Q: How can an antibody cover a surface that mixes oily side chains with charged ones, which are costly to pull out of water? The target is a DUF4333 domain-containing protein from Microbacteriaceae.

Target: MVGRTGRLLAAGVTAVASAAALAGCTVSASAERTVSPPRFEASVADALEQEVGQRPEVDCGTDDVELVEGNTVHCDIGAEGDTTVYDSTVEVRDVDGSRYSVRVEVAEQPKTP

Starting antibody Fv: VH: EVQLVESGGGLIQPGGSLRLSCSASEFTFGSAFLTWVRQAPGKGLEWVSIIMMFGNIQYADSVKGRFSISRDDSRNTLYLQMNSLRAEDTAVYYCARLSMVLVDNRQTFKLAIWGQGTMVTVSS VL: QSALTQPPSASGSPGQSVTISCTGTRSDVGNFKYVSWYQQHPGKAPKLIISETSKRPSGVPARFSGSKSGNRASLTVSGLQTEDEADYYCSSWDRSGRRIVFGTGTKVTVL

Modelled complex:
Amino acid sequence: MVGRTGRLLAAGVTAVASAAALAGCTVSASAERTVSPPRFEASVADALEQEVGQRPEVDCGTDDVELVEGNTVHCDIGAEGDTTVYDSTVEVRDVDGSRYSVRVEVAEQPKTP
Amino acid sequence: EVQLVESGGGLIQPGGSLRLSCSASEFTFGSAFLTWVRQAPGKGLEWVSIIMMFGNIQYADSVKGRFSISRDDSRNTLYLQMNSLRAEDTAVYYCARLSMVLVDNRQTFKLAIWGQGTMVTVSS
Amino acid sequence: QSALTQPPSASGSPGQSVTISCTGTRSDVGNFKYVSWYQQHPGKAPKLIISETSKRPSGVPARFSGSKSGNRASLTVSGLQTEDEADYYCSSWDRSGRRIVFGTGTKVTVL
């Protein structure tokens, strides 16, 4: 069970580059596939950078993200040197083994401190 | 309920300048995503300008160099400075708040909150 | 890119369905992937009724639906009611021009 899906994630498939899932998913030892917060955050940051023109700082918390169709994670979107933070709702989509894409909806106004 | 209110419209001669304002009743404009959209009498909607996260600004080609979008956080107000006005700038000007959605590696926008509009007439 | 093309008018009787198309004006509309739809009653500001091609915001009646096939997006109003008489605009993000584009608009008449 473990190790085989990690081999798939380590491939770092560039074909995923057109979707927010550019980063390869890390193999999980559980029966459910997950991706680490740093890798999930990188997928979100990569996608936003392509469309916004600068790379945001993304914080999706500390829990591994389950690769289940429709799973939703809240991530903070910020920028270096700026105290402004936006909430975002990130939905896991198009799950195919360890591959996935994301839907990112950024809140219309910043979070209240 | 969040509301947007535009002001500053009126009658102006070609070549003149006018500044439109848009204020919000229940939120801080800060880093909110905001846009101006206009509609000439009897015509369709035309996008004018947008200010997005991190201060990214874009203009329609028809107004680039003549119009300037800005906001003043201390006054909680969005502005559209319109210079070198022409007859074709005659329209109702709306401000709107939008959200950004990224899906399938493409961004899209939805303009969920609109003001009532302010009329600008450019006539000699 | 110029405007997204819509038919200038459409009509139906109460209870019928009306479908409005939205097509890019150039052969390459690859930047035209997702659309939003806006309803505008006379003298009023536009109101968002569909986002992301097919998602309906909270409070919008289920009789409004959206779809897309290839270079054409569609808004369908089923079970047409008199209050659906309005102008309808599609909109999309033109990635290459980095601009918001609105369709030419469709006046829907309820007979």

A: It has to complement both shape and charge. All structures and binding outcomes here are computed predictions, not measurements. Numbering runs sequentially along each chain, and each design is compared with the reference, the best so far.

Q: Would heavy-chain F54P bind any differently from the starting antibody?

A: Yes, more weakly, by prediction. This CDR-H2 phenylalanine lies against target Gln54, Pro56, Gly78 and Ala79. The proline design cannot be placed reliably, so blaming the missing aromatic ring is only an inference.

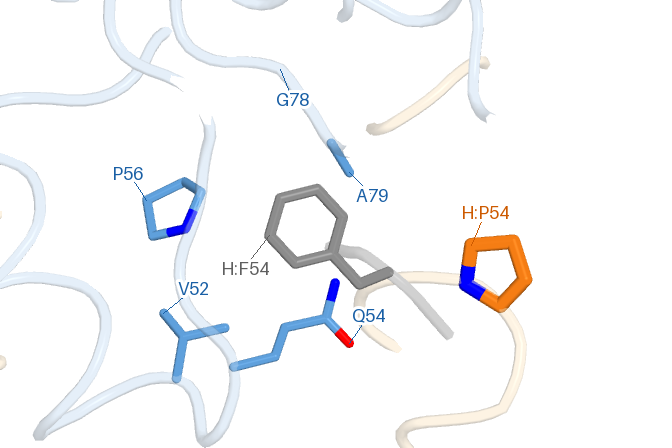
Heavy-chain F54P overlaid on the reference pose, old side chain gray and new orange, with target Gln54, Pro56, Gly78 and Ala79 in blue. These views use one predicted model apiece and draw its polar contacts as dashes; the text follows the consensus of the predictions, so the two can differ.

Q: How does heavy-chain S31G alter the interaction?

A: The predicted interaction is enhanced, and this design becomes the reference. In CDR-H1, glycine keeps the backbone hydrogen bond to target Tyr86 but gives up serine's packing there, while heavy-chain Phe54 leaves target Pro56. Lost contacts do not explain a gain, though glycine's small size or flexibility may ease the fit.

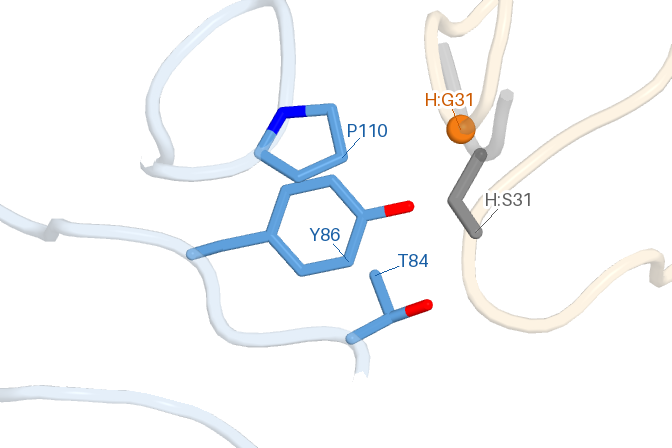
Heavy-chain S31G with target Thr84, Tyr86 and Pro110.

Q: Is heavy-chain F33Y worth making?

A: Probably not; binding is predicted to fall. Phenylalanine rests on target Tyr86 and Val106, whereas tyrosine only grazes target Val52. Heavy-chain Met53 also loses target Tyr86. The added hydroxyl may suit this hydrophobic patch poorly.

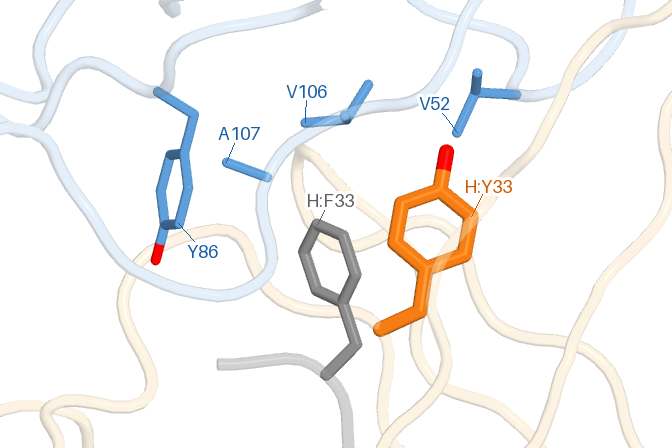
Heavy-chain F33Y with target Val52, Tyr86 and Val106.

Q: Would heavy-chain F54L change binding?

A: Yes, it is expected to weaken. In the reference, the ring covers target Gly78, Ala79 and Tyr86. Leucine keeps Ala79 but shifts toward target Gln54, Arg55 and Pro56, and heavy-chain Phe33 loses target Tyr86. Hydrophobicity alone seems insufficient.

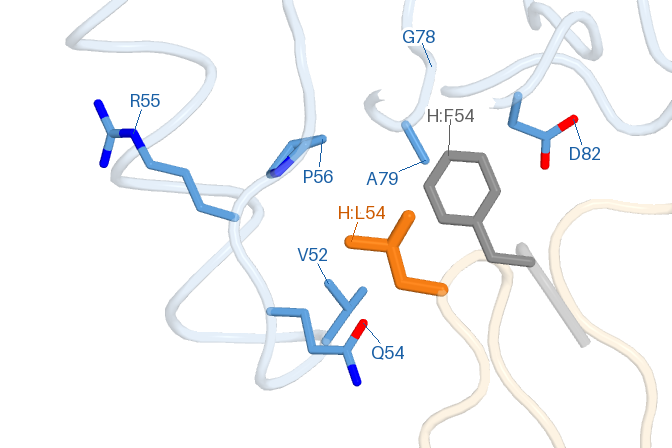
Heavy-chain F54L with target Gln54, Arg55, Pro56 and Ala79.

Q: What does heavy-chain F54Q do to the interaction?

A: It greatly diminishes the modelled interaction. No trustworthy pose emerges, but a flexible polar amide is plausibly a poor substitute for a ring against target Gly78, Ala79 and Tyr86.

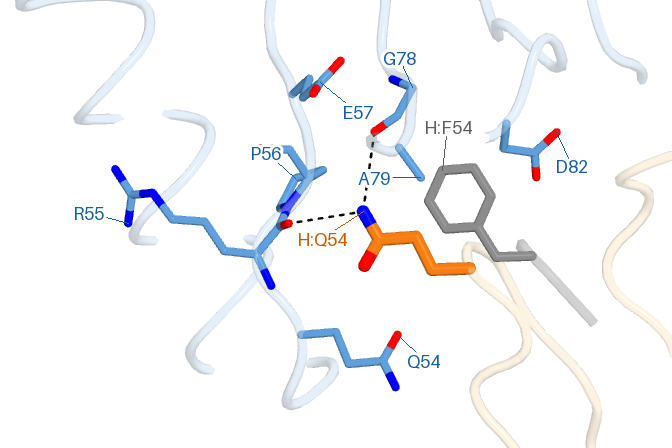
Heavy-chain F54Q with target Gln54, Pro56, Gly78 and Ala79.

Q: I'm thinking about heavy-chain T28V. Worth it?

A: Not for binding; essentially no change is expected, so the reference stands. Threonine and valine both merely brush target Gln109, which may be why trading a hydroxyl for a methyl matters little.

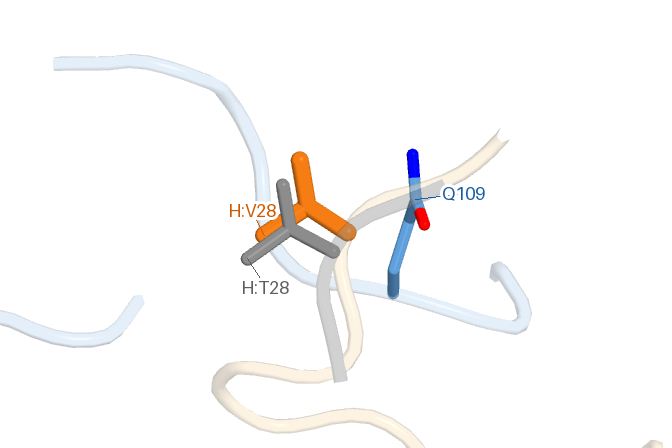
Heavy-chain T28V with target Gln109.

Q: Would heavy-chain F54I bind differently from the reference?

A: Yes, far more weakly, according to the prediction. Its placement is too uncertain to describe new contacts. A branched aliphatic side chain presumably cannot reproduce the flat face that phenylalanine offers target Gly78, Ala79 and Tyr86.

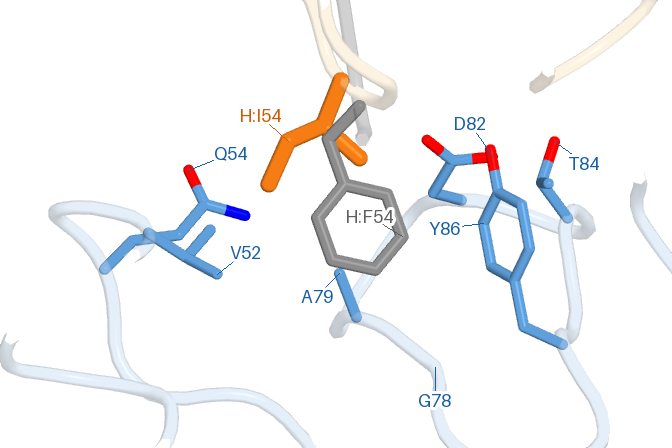
Heavy-chain F54I overlaid on the reference pose, with target Gly78, Ala79 and Tyr86.

Q: How does heavy-chain G31P affect the interaction?

A: The computed interaction is diminished. Proline, which has no backbone NH, touches target Tyr86 and Val106 but loses glycine's hydrogen bond to Tyr86. Heavy-chain Phe33 moves off both residues onto target Val52, suggesting that proline displaces a useful neighbor.

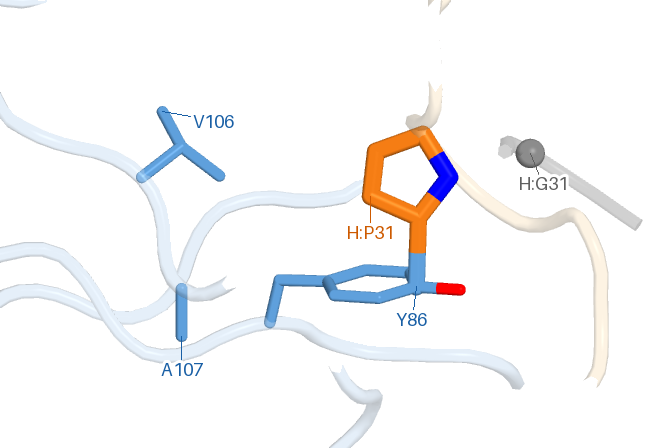
Heavy-chain G31P, the reference overlaid on the new pose, with target Tyr86, Val106 and Ala107.

Q: Is heavy-chain S99K worthwhile?

A: Probably, yes. A gain in binding is predicted, and the mutation joins S31G in the reference. This CDR-H3 serine hydrogen-bonds to target Glu108. Lysine lies along both Glu108 and Glu105 and forms a salt bridge with the latter, replacing the one from heavy-chain Lys110. A long, positive side chain seems to suit this acidic pair.

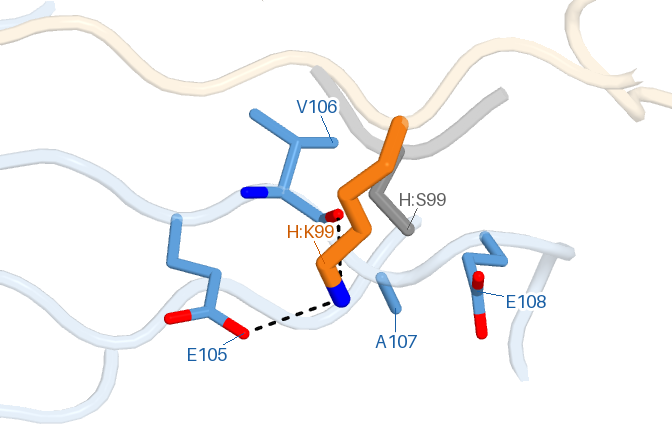
Heavy-chain S99K with target Glu105 and Glu108.

Q: Would heavy-chain G31T make a difference?

A: Yes, much weaker binding is predicted. Threonine touches target Tyr86 and hydrogen-bonds to the backbone of target Ala107, but glycine's bond to Tyr86 disappears. Heavy-chain Phe33 and Met53 also lose target Tyr86, and Phe33 loses target Val106. The added bulk may disrupt this cluster.

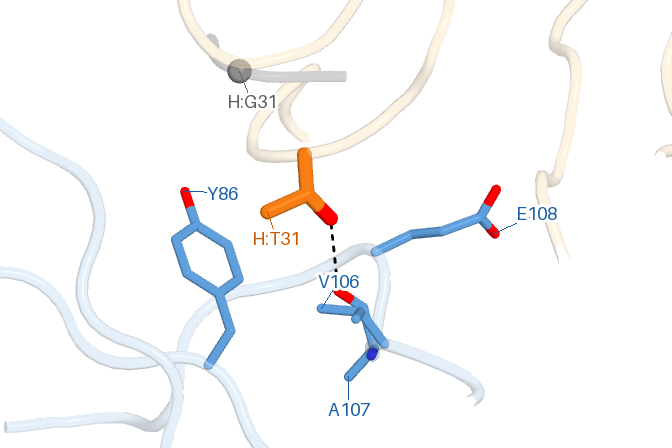
Heavy-chain G31T, the reference overlaid on the new pose, with target Tyr86, Val106 and Ala107.

Q: How does restoring serine, heavy-chain G31S, alter the interaction?

A: The predicted interaction is diminished, consistent with the earlier comparison. The hydrogen bond to target Tyr86 gives way to one with the backbone of target Glu108, and heavy-chain Phe33 trades target Tyr86 and Val106 for Val52.

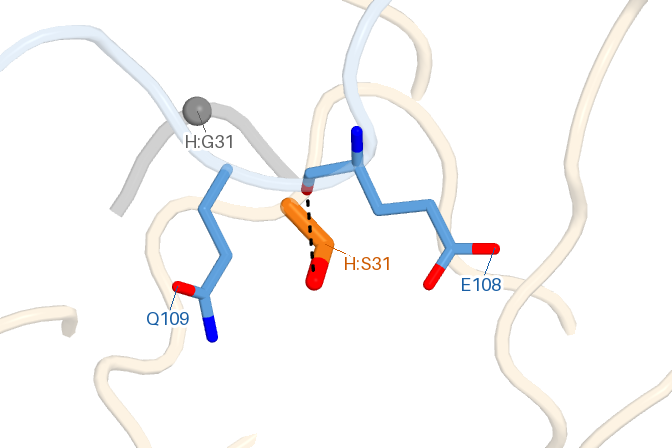
Heavy-chain G31S, the reference overlaid on the new pose, with target Glu108 and Gln109.

Q: Is there a case for heavy-chain L102Q?

A: Probably not; binding is expected to drop. Leucine nestles against Ala47 and Leu48 on a target helix and Val104 on a target strand. Glutamine keeps the backbone hydrogen bond with Val104 but packs against Ala47 alone. Its amide is likely too polar for these hydrocarbon neighbors.

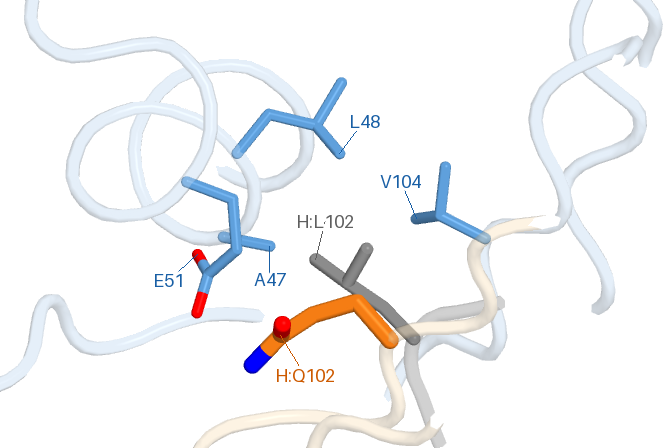
Heavy-chain L102Q with target Ala47, Leu48 and Val104.

Q: Would light-chain R95S bind any differently?

A: Yes, far more weakly, as modelled. This CDR-L3 arginine hydrogen-bonds to target Gln50, while serine scarcely reaches target Glu51. Heavy-chain Phe33 also loses its packing, and heavy-chain Met100 its backbone bond with target Val106, so arginine's reach may steady the wider interface.

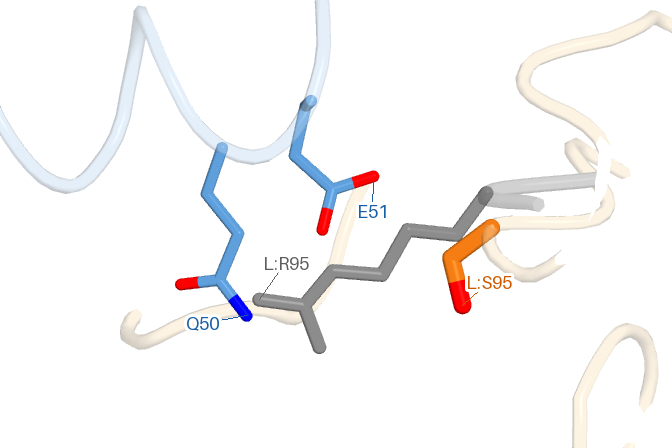
Light-chain R95S with target Gln50 and Glu51.

Q: What effect does heavy-chain G31Y have?

A: The computed interaction is sharply diminished. Tyrosine keeps the backbone bond to target Tyr86 and adds packing there, but target Val106 loses its contact with heavy-chain Phe33 and its backbone bond with heavy-chain Met100. The large ring apparently fits at its neighbors' expense.

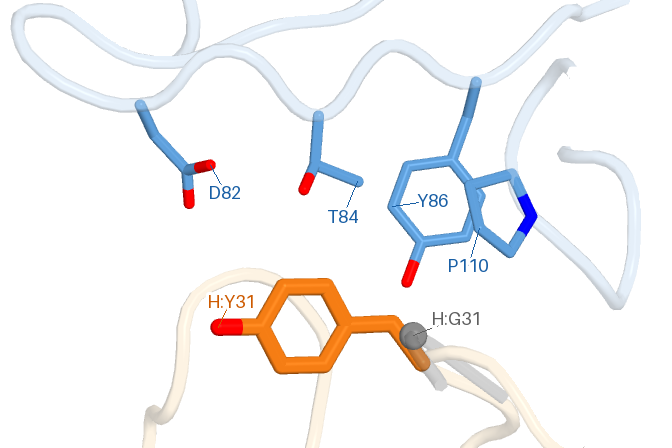
Heavy-chain G31Y with target Thr84, Tyr86 and Pro110.

Q: I'm considering heavy-chain Q107L. Worth it?

A: Probably, yes. A large gain in binding is predicted, and this design becomes the reference. Both side chains lie against target Glu51, but the leucine design adds a backbone hydrogen bond to it. Light-chain Trp93 now bonds to that glutamate's backbone, heavy-chain Met52 meets target Val52, and the backbone of heavy-chain Thr28 bonds to target Gln109. Leucine may fit the glutamate's hydrocarbon stem better, helping nearby loops settle.

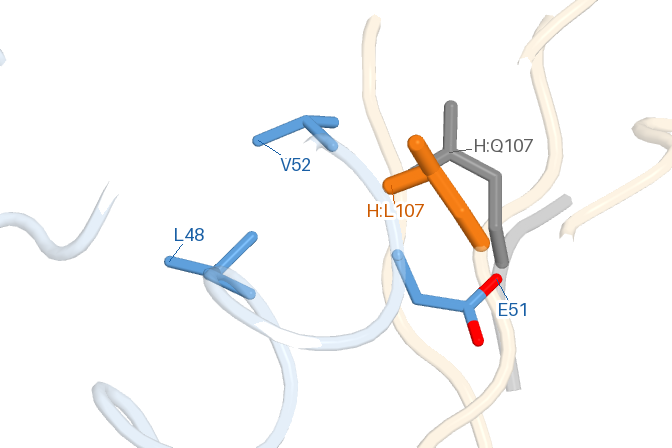
Heavy-chain Q107L with target Leu48, Glu51 and Val52.

Q: Would heavy-chain G31N change binding?

A: Yes, it is predicted to weaken. Asparagine retains the backbone bond to target Tyr86, hydrogen-bonds to target Thr84 and touches target Pro110. These contacts do not explain the decline.

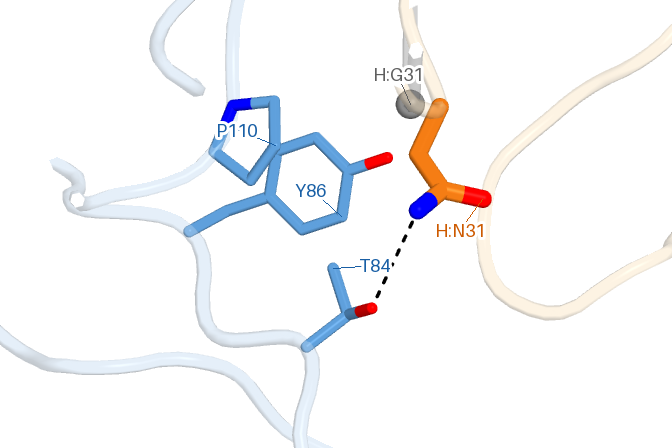
Heavy-chain G31N with target Thr84, Tyr86 and Pro110.

Q: How does heavy-chain D104Q alter the interaction?

A: It leaves the predicted interaction essentially unaltered, so aspartate stays. Both residues pair backbone to backbone with target Val102, and glutamine's extra hydrogen bond to target Asp94 brings no evident benefit.

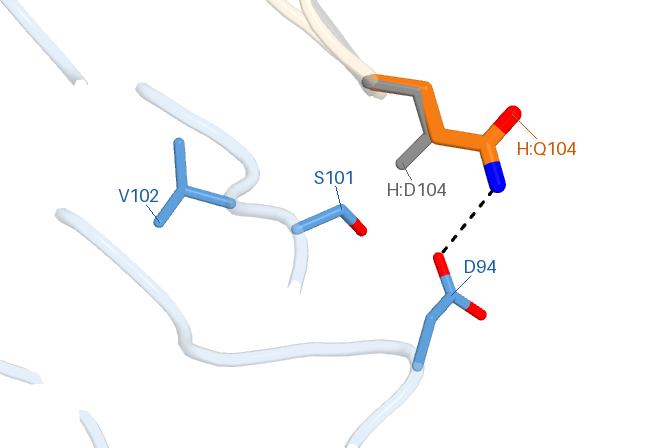
Heavy-chain D104Q with target Asp94, Ser101 and Val102.

Q: Which design comes out best overall?

A: Heavy-chain S31G+S99K+Q107L, with the light chain unchanged. It is predicted to bind far better than the start, and its interface is modelled with confidence.

Final sequence: VH: EVQLVESGGGLIQPGGSLRLSCSASEFTFGGAFLTWVRQAPGKGLEWVSIIMMFGNIQYADSVKGRFSISRDDSRNTLYLQMNSLRAEDTAVYYCARLKMVLVDNRLTFKLAIWGQGTMVTVSS VL: QSALTQPPSASGSPGQSVTISCTGTRSDVGNFKYVSWYQQHPGKAPKLIISETSKRPSGVPARFSGSKSGNRASLTVSGLQTEDEADYYCSSWDRSGRRIVFGTGTKVTVL

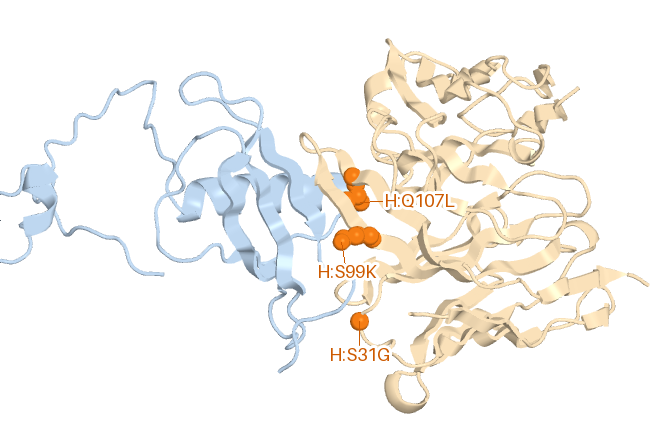
The whole final complex, target pale blue and binder pale orange, with side chains that differ from the start as orange spheres.

Q: What does this target want from a binder?

A: Around target Tyr86, the predictions favor phenylalanine at heavy-chain 33 and 54 and glycine at heavy-chain 31. Along target Val102, Val104 and Val106, they favor backbone pairing with CDR-H3, supported by heavy-chain Leu102 on the hydrophobic patch and heavy-chain Lys99 beside target Glu105 and Glu108. At target Gln50 and Glu51, they favor the long, positive light-chain Arg95, with nonpolar heavy-chain Leu107 against the glutamate.

They disfavor every side chain tried at heavy-chain 31, a hydroxyl on heavy-chain Phe33, nonaromatic replacements for heavy-chain Phe54, an amide at heavy-chain 102 and a short serine at light-chain 95. An added contact is no guarantee of a predicted gain, especially when existing ones around target Tyr86 and Val106 are lost.